Nanobody mutants against an anti-sigma factor antagonist

The target is an anti-sigma factor antagonist from Pseudonocardiaceae: MTDGNEPPTTRISDSPGSSTVHVELVSNDEGRITLCGEIDHGVAPQLDDALDQLLAEGADRLVVDFQRLSFFDSACISALVRAHARVTERGGTVKLVNVDQYAHRVLQISGLLPLFDIEPET

The starting binder is this nanobody: EVQVVESGGGLVQPGGSLRLSCAASGFSVNTIKNLMGWYRQAPGNQHERVAIISSVGHTNYPDSVKGRFTISRDNAKNTGYLQMNSLKSEDTAVYYCATVVIDSDGNGYVYWGQGTQVTVSS

Here is the predicted structure of the unmutated complex.
């Protein structure tokens, strides 16, 4: 039991290299973007850059992997909406995979759930 | 402010047809892209994408409705349409229209209508 002290400040590692976006071409027409760590205003443009690369390589099916995602905000939400629009304009689709209950709730509140094919975390 | 209003729902026999309309208005002058989509939700189920059409006419459908449903749009009226043919009992749901908007600053937004009921029953 505490002896009257205030609880210690909870800290999460804010290492500059811990939040990022990875990209790979999985097949001739499928690309994967992996969201790692905290995707905020400083990192969300990397999602746009990853999509640029995949579209230039001819991908028309985009998979966005949430497995390593710990936090995302309105900047990431806008980047996801931009990704949806850009892929759909080319006749493609966007699927979100490894979406846990937290991310599912944020997407639901933001009105984004129906835009994407969603595969829950397993 | 963008407003989205659905119409055209109702009761129809199996094998019948309905045409839904989605009137959108209030787009800002800074809007550079807008997509229109139809989504549906039956009681106890998650939302399902039914059809999407881009501003330039590219379309996307899930296998469950492909060949039976057709989305179209009249850009001059900012109105989208969903022609639903060969309706089945499993098509019974509330149908929602949404518009996806990207502005010149890259911000993305989704605007939802209130829904229109489609019931397929003998």
């Amino acid at each position: 039991m505490t002896d009257g002290n205030e609880p210690p400040t909870t800290r999460i590692s804010d290492s500059p290299g811990s939040s990022t976006v990875h990209v790979e071409l999985v097949s001739n027409d499928e690309g994967r973007i992996t969201l790692c760590g905290e995707i905020d205003h400083g990192v969300a443009p990397q999602l746009d850059d990853a999509l640029d690369q995949l579209l230039a390589e001819g991908a028309d099916r985009l998979v966005v992997d949430f497995q390593r995602l710990s936090f995302f905000d309105s900047a990431c939400i806008s980047a996801l909406v931009r990704a949806h629009a850009r892929v759909t304009e080319r006749g493609g689709t966007v699927k979100l995979v490894n979406v846990d209950q937290y991310a599912h709730r944020v997407l639901q509140i933001s009105g984004l759930l129906p835009l994407f094919d969603i595969e829950p975390e397993t | 402010e963008v407003q989205v209003v659905e119409s055209g729902g109702g009761l129809v026999q199996p094998g019948g047809s309905l045409r839904l309309s989605c009137a959108a208005s209030g787009f800002s002058v800074n809007t550079i892209k807008n997509l229109m989509g139809w989504y549906r939700q039956a009681p106890g189920n998650q939302h399902e994408r039914v059809a999407i059409i881009s501003s330039v006419g590219h379309t996307n459908y899930p296998d469950s409705v492909k060949g039976r449903f057709t989305i179209s749009r009249d850009n001059a009226k900012n109105t989208g349409y969903l022609q639903m043919n060969s309706l089945k009992s499993e098509d019974t749901a509330v149908y929602y229209c949404a518009t996806v908007v990207i502005d010149s600053d890259g911000n993305g937004y989704v605007y939802w209508g209130q829904g229109t009921q489609v019931t397929v029953s003998s």

The site spans a helical stretch of the target from S78 to R90, the loop after it, and a patch around P114, L115 and D117. Residues are numbered sequentially along each chain, not by an antibody scheme. All structures and outcomes here are computed, not measured. Each mutant is compared with the baseline, the best design so far.

Binder S54, in CDR2, rests against target E89. Is S54Y affinity-enhancing, affinity-reducing or neutral?

Result: Predicted to be affinity-reducing. The mutant has no reliable pose, but the large tyrosine ring may not fit where serine does.

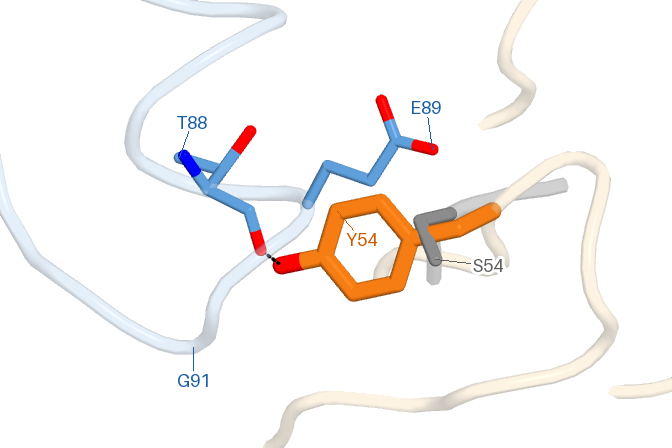
S54Y near target T88, E89 and G91, with the old side chain gray, the new one orange and target residues blue. Only one of the repeated predictions is pictured each time, with dashes for its possible hydrogen bonds; the text goes by what most predictions agree on, which may be fewer bonds.

Binder G106, in CDR3, hydrogen-bonds through its backbone to target R82. Should G106L be avoided?

Result: Not necessarily; predicted binding is about the same, and the baseline stays. Leucine keeps the backbone bond, and its side chain apparently adds nothing useful.

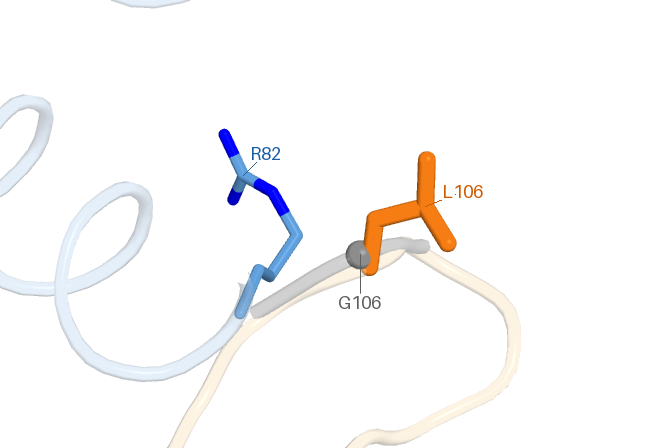
G106L beside target R82.

Binder L35, in CDR1, lies against target A85 and T88. How would binding shift with L35R?

Result: It would likely weaken greatly. The new contacts are uncertain, though arginine may be too long, and its charge too costly to bury, so close to the helix.

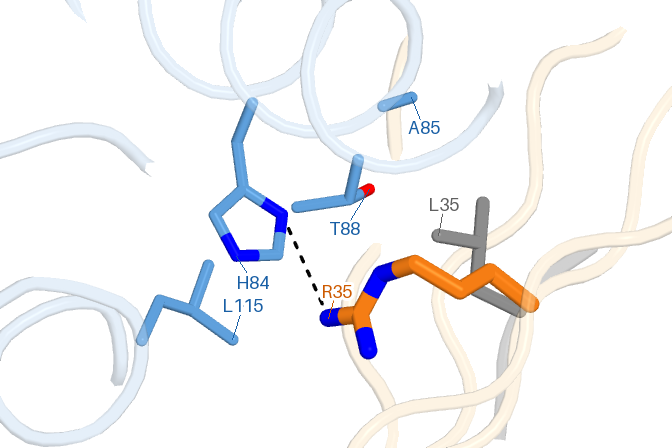
L35R with target H84, A85, T88 and L115.

Binder V100, in CDR3, nestles against target H84 and L115. What does V100Q mean for target engagement?

Result: Probably much weaker engagement. No dependable pose emerges. A longer, polar side chain plausibly suits the greasy L115 surface less well than compact valine.

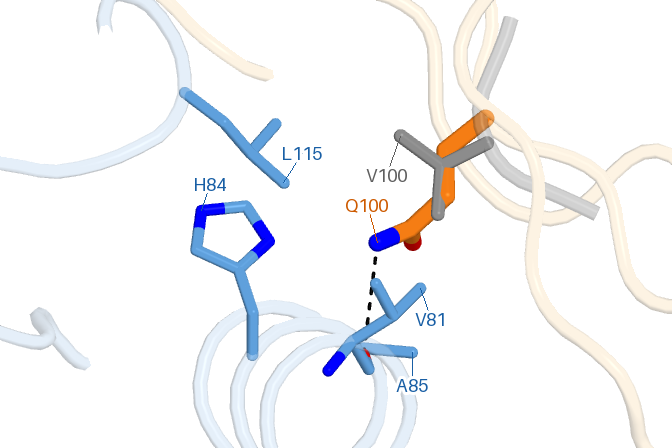
V100Q with target V81, H84, A85 and L115.

Binder N107, in CDR3, only grazes target S78. Does N107L enhance affinity, reduce it or leave it alone?

Result: It reduces predicted affinity. The mutant cannot be placed with confidence, and the faint original contact does not explain the loss.

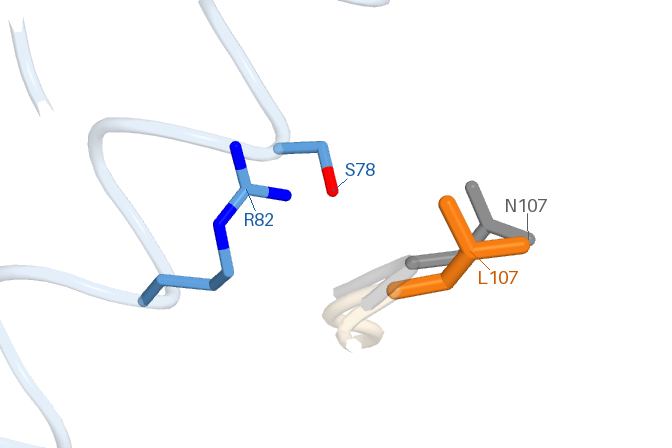
N107L near target S78 and R82.

Binder I102, in CDR3, packs against target V81, R82 and A85. Should I102T be avoided?

Result: Yes, predicted binding drops sharply. The pose is unresolved, but smaller, more polar threonine probably covers this largely nonpolar face of the helix poorly.

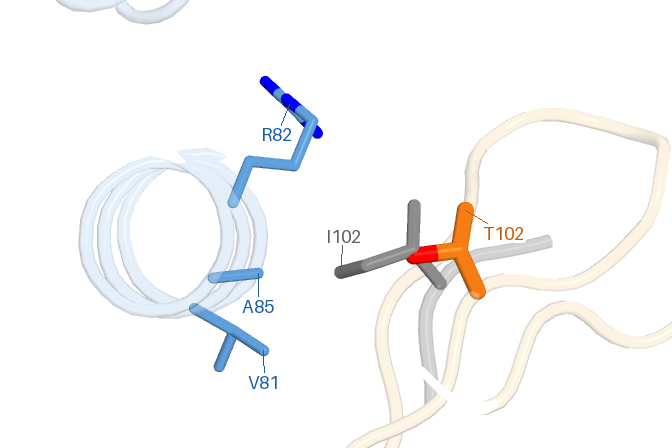
I102T laid onto the baseline's pose, with target V81, R82 and A85.

Binder L35 still contacts target A85 and T88. How would binding shift with L35T?

Result: It would likely weaken, though less than with arginine. There is no trustworthy pose to inspect. Threonine, short and branched near the backbone, may give up leucine's packing without replacing it.

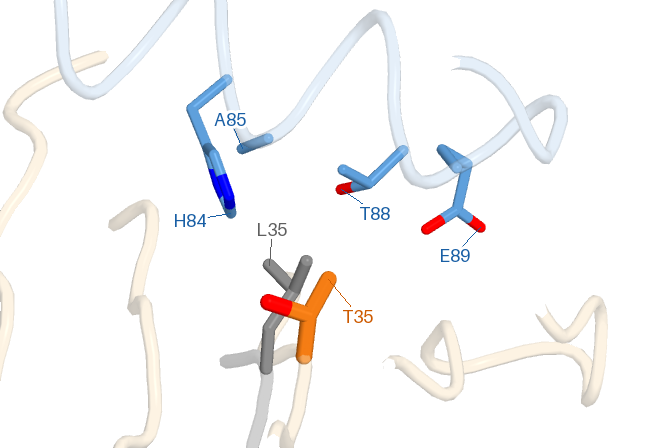
L35T with target H84, A85, T88 and E89.

Binder Y109, in CDR3, just brushes target V81. What is the consequence of Y109H for engagement?

Result: Probably weaker engagement. The mutant's placement is uncertain, and so slight a contact explains little. Tyrosine may help support the loop's shape.

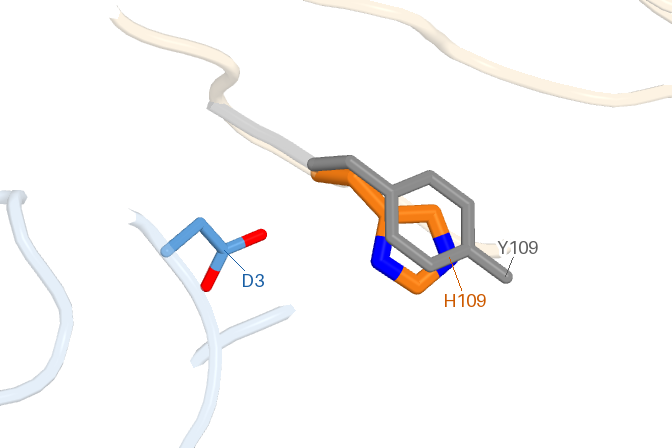
Y109H with target D3.

Binder V100 sits against target H84 and L115. Is V100Y affinity-enhancing, affinity-reducing or neutral?

Result: Strongly affinity-reducing in the prediction, with no settled pose. Both tyrosine and glutamine are larger than valine and carry polar groups, which suggests a tight, nonpolar space.

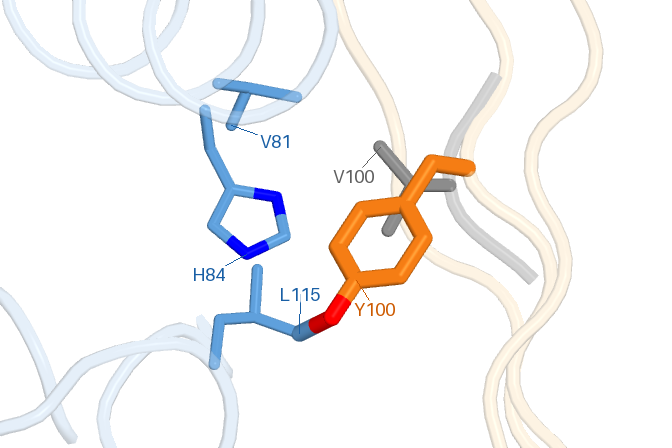
V100Y with target V81, H84 and L115.

Binder L35 offers target A85 and T88 a purely nonpolar surface. Should L35N be avoided?

Result: No, it boosts predicted binding and joins the baseline. N35 hydrogen-bonds to the backbone of target A85, although binder V100 loses its packing against target H84. Asparagine resembles leucine in shape, so it may place a polar group where threonine is too short and arginine too long to do so.

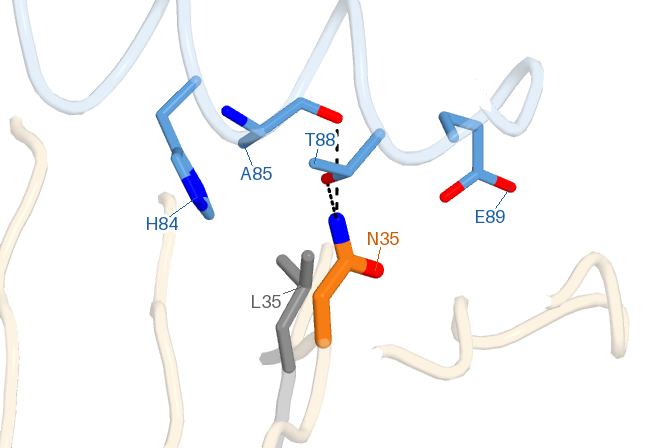
L35N with target H84, A85, T88 and E89.

Binder V56, in CDR2, makes only glancing contact with target E89. How would binding shift with V56G?

Result: It would probably strengthen, and V56G is carried forward with L35N. Glycine has no lasting contact with the target, so contacts do not explain the gain. Its flexible backbone may ease the CDR2 turn.

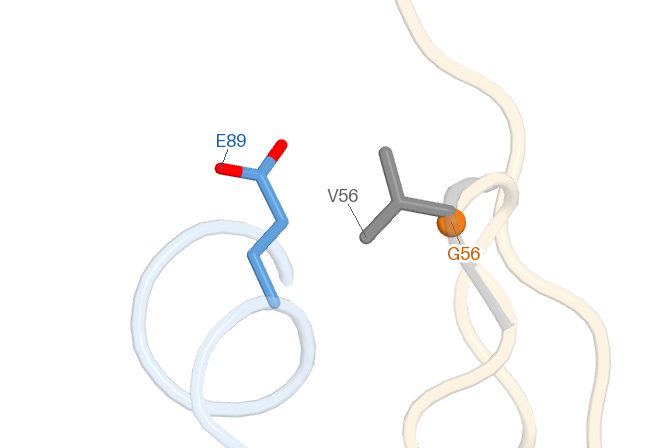
V56G near target E89.

In this baseline, binder S54 meets both target T88 and E89. What does S54Y now mean for engagement?

Result: Probably much weaker engagement. Again no clear pose is found. A loss in both backgrounds supports the idea that there is little room for a ring here.

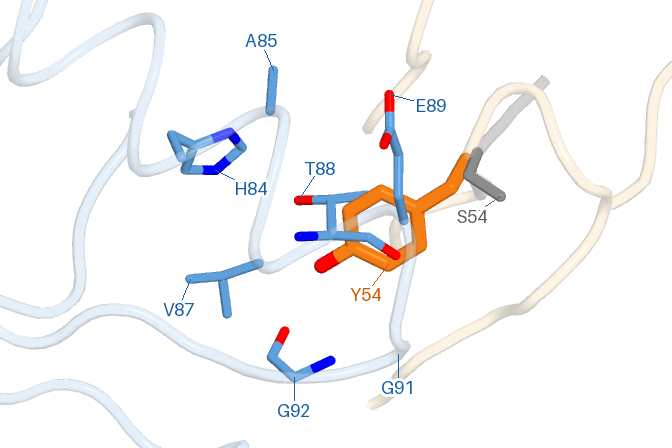
S54Y laid onto the baseline's pose, with target residues including T88, E89 and G91.

Binder G108, in CDR3, makes a backbone hydrogen bond to target S78. Does G108N enhance affinity, reduce it or leave it unchanged?

Result: It greatly reduces predicted affinity. The new contacts cannot be read reliably, but adding a side chain may keep the loop's backbone from approaching S78.

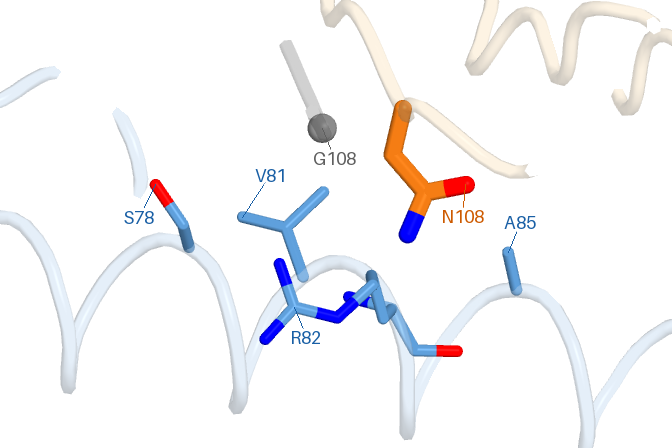
G108N with target S78, V81, R82 and A85.

Binder K33, in CDR1, packs against target E89 and forms a salt bridge with it. Should K33T be avoided?

Result: No, modelled binding improves, and K33T enters the baseline. Threonine loses the salt bridge and only skims target A85 and E89, so the contacts do not account for the gain. Possibly the bridge repays too little of the cost of confining a flexible, charged lysine.

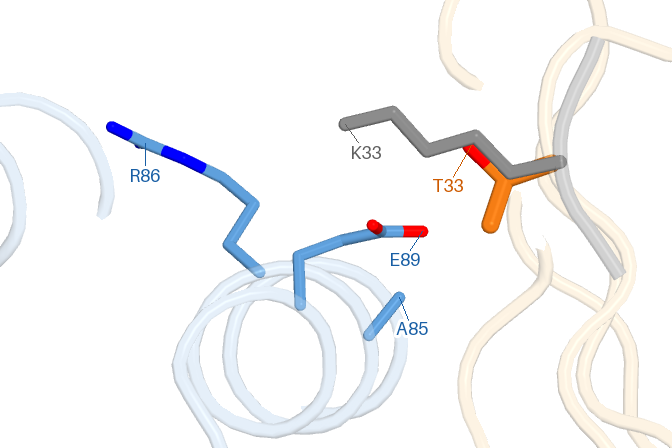
K33T with target A85, R86 and E89.

Binder H58, in CDR2, leans on target E89 and hydrogen-bonds to its backbone. How would binding shift with H58I?

Result: It would probably strengthen, and the baseline takes on H58I. Isoleucine keeps the packing without the hydrogen bond, perhaps because it fits the carbon stem of the glutamate better.

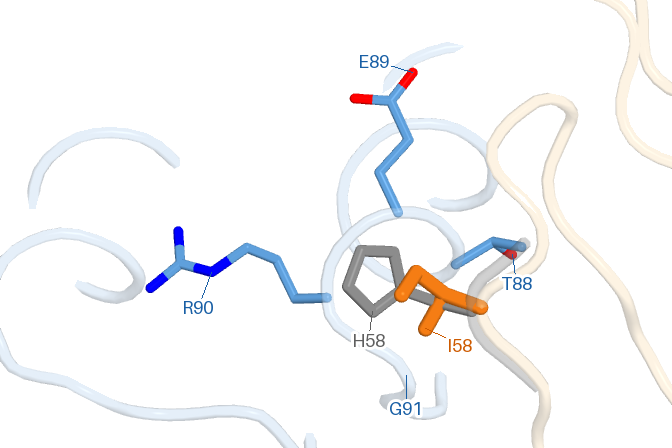
H58I with target T88, E89, R90 and G91.

Binder G108 still bonds through its backbone to target S78. What is the consequence of G108T for engagement?

Result: Probably weaker engagement. Threonine packs against target V81 and R82, but the S78 bond is gone. Binder V110 gains contact with target L112, while binder I58 loses target E89 and binder I102 loses target V81. As with asparagine, the added side chain may displace a closely fitted loop.

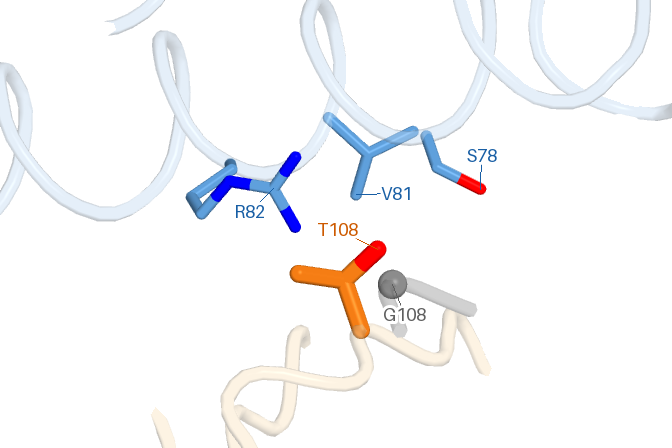
G108T with target S78, V81 and R82.

The best design overall carries K33T, L35N, V56G and H58I. It is predicted to bind far better than the start, and its interface is modelled with confidence.

Its sequence is: EVQVVESGGGLVQPGGSLRLSCAASGFSVNTITNNMGWYRQAPGNQHERVAIISSGGITNYPDSVKGRFTISRDNAKNTGYLQMNSLKSEDTAVYYCATVVIDSDGNGYVYWGQGTQVTVSS

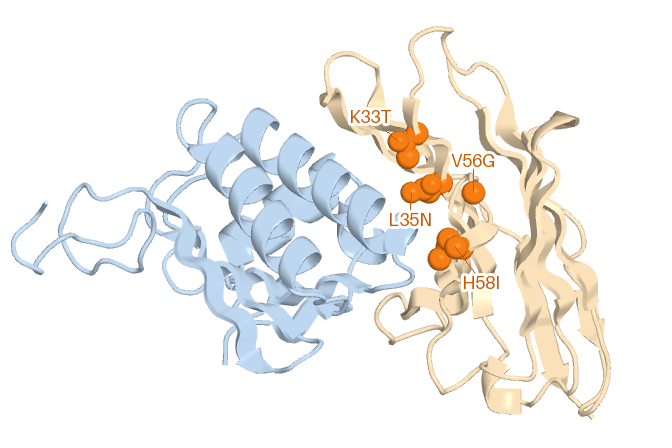
The whole final complex, with the target pale blue, the binder pale orange and side chains that differ from the start as orange spheres.

What does this target want from a binder? Along the helix, the predictions favor nonpolar packing combined with backbone hydrogen bonds. Binder I102 covers target V81, R82 and A85, compact binder V100 meets target L115, and binder N35 reaches the backbone of target A85. The backbones of binder G106 and G108 bond to target R82 and S78 respectively; position 106 tolerates leucine, while 108 does best as glycine. Near target E89, the favored binder residues are a small serine at 54, glycine at 56, nonpolar isoleucine at 58 and threonine over lysine at 33.

Other modelled contacts are untested by mutation. Binder Y39, H47, V110 and W112 cover the target's P114 and L115 patch, binder R49 forms a salt bridge with target D117, and binder N60 bonds to the backbone of target G91.

In the binder, the predictions argue against a bulky ring at 54, larger polar residues at 100, threonine at 102, arginine or threonine at 35, and asparagine or threonine at 108. They also favor keeping N107 and Y109, however light their contact with the target.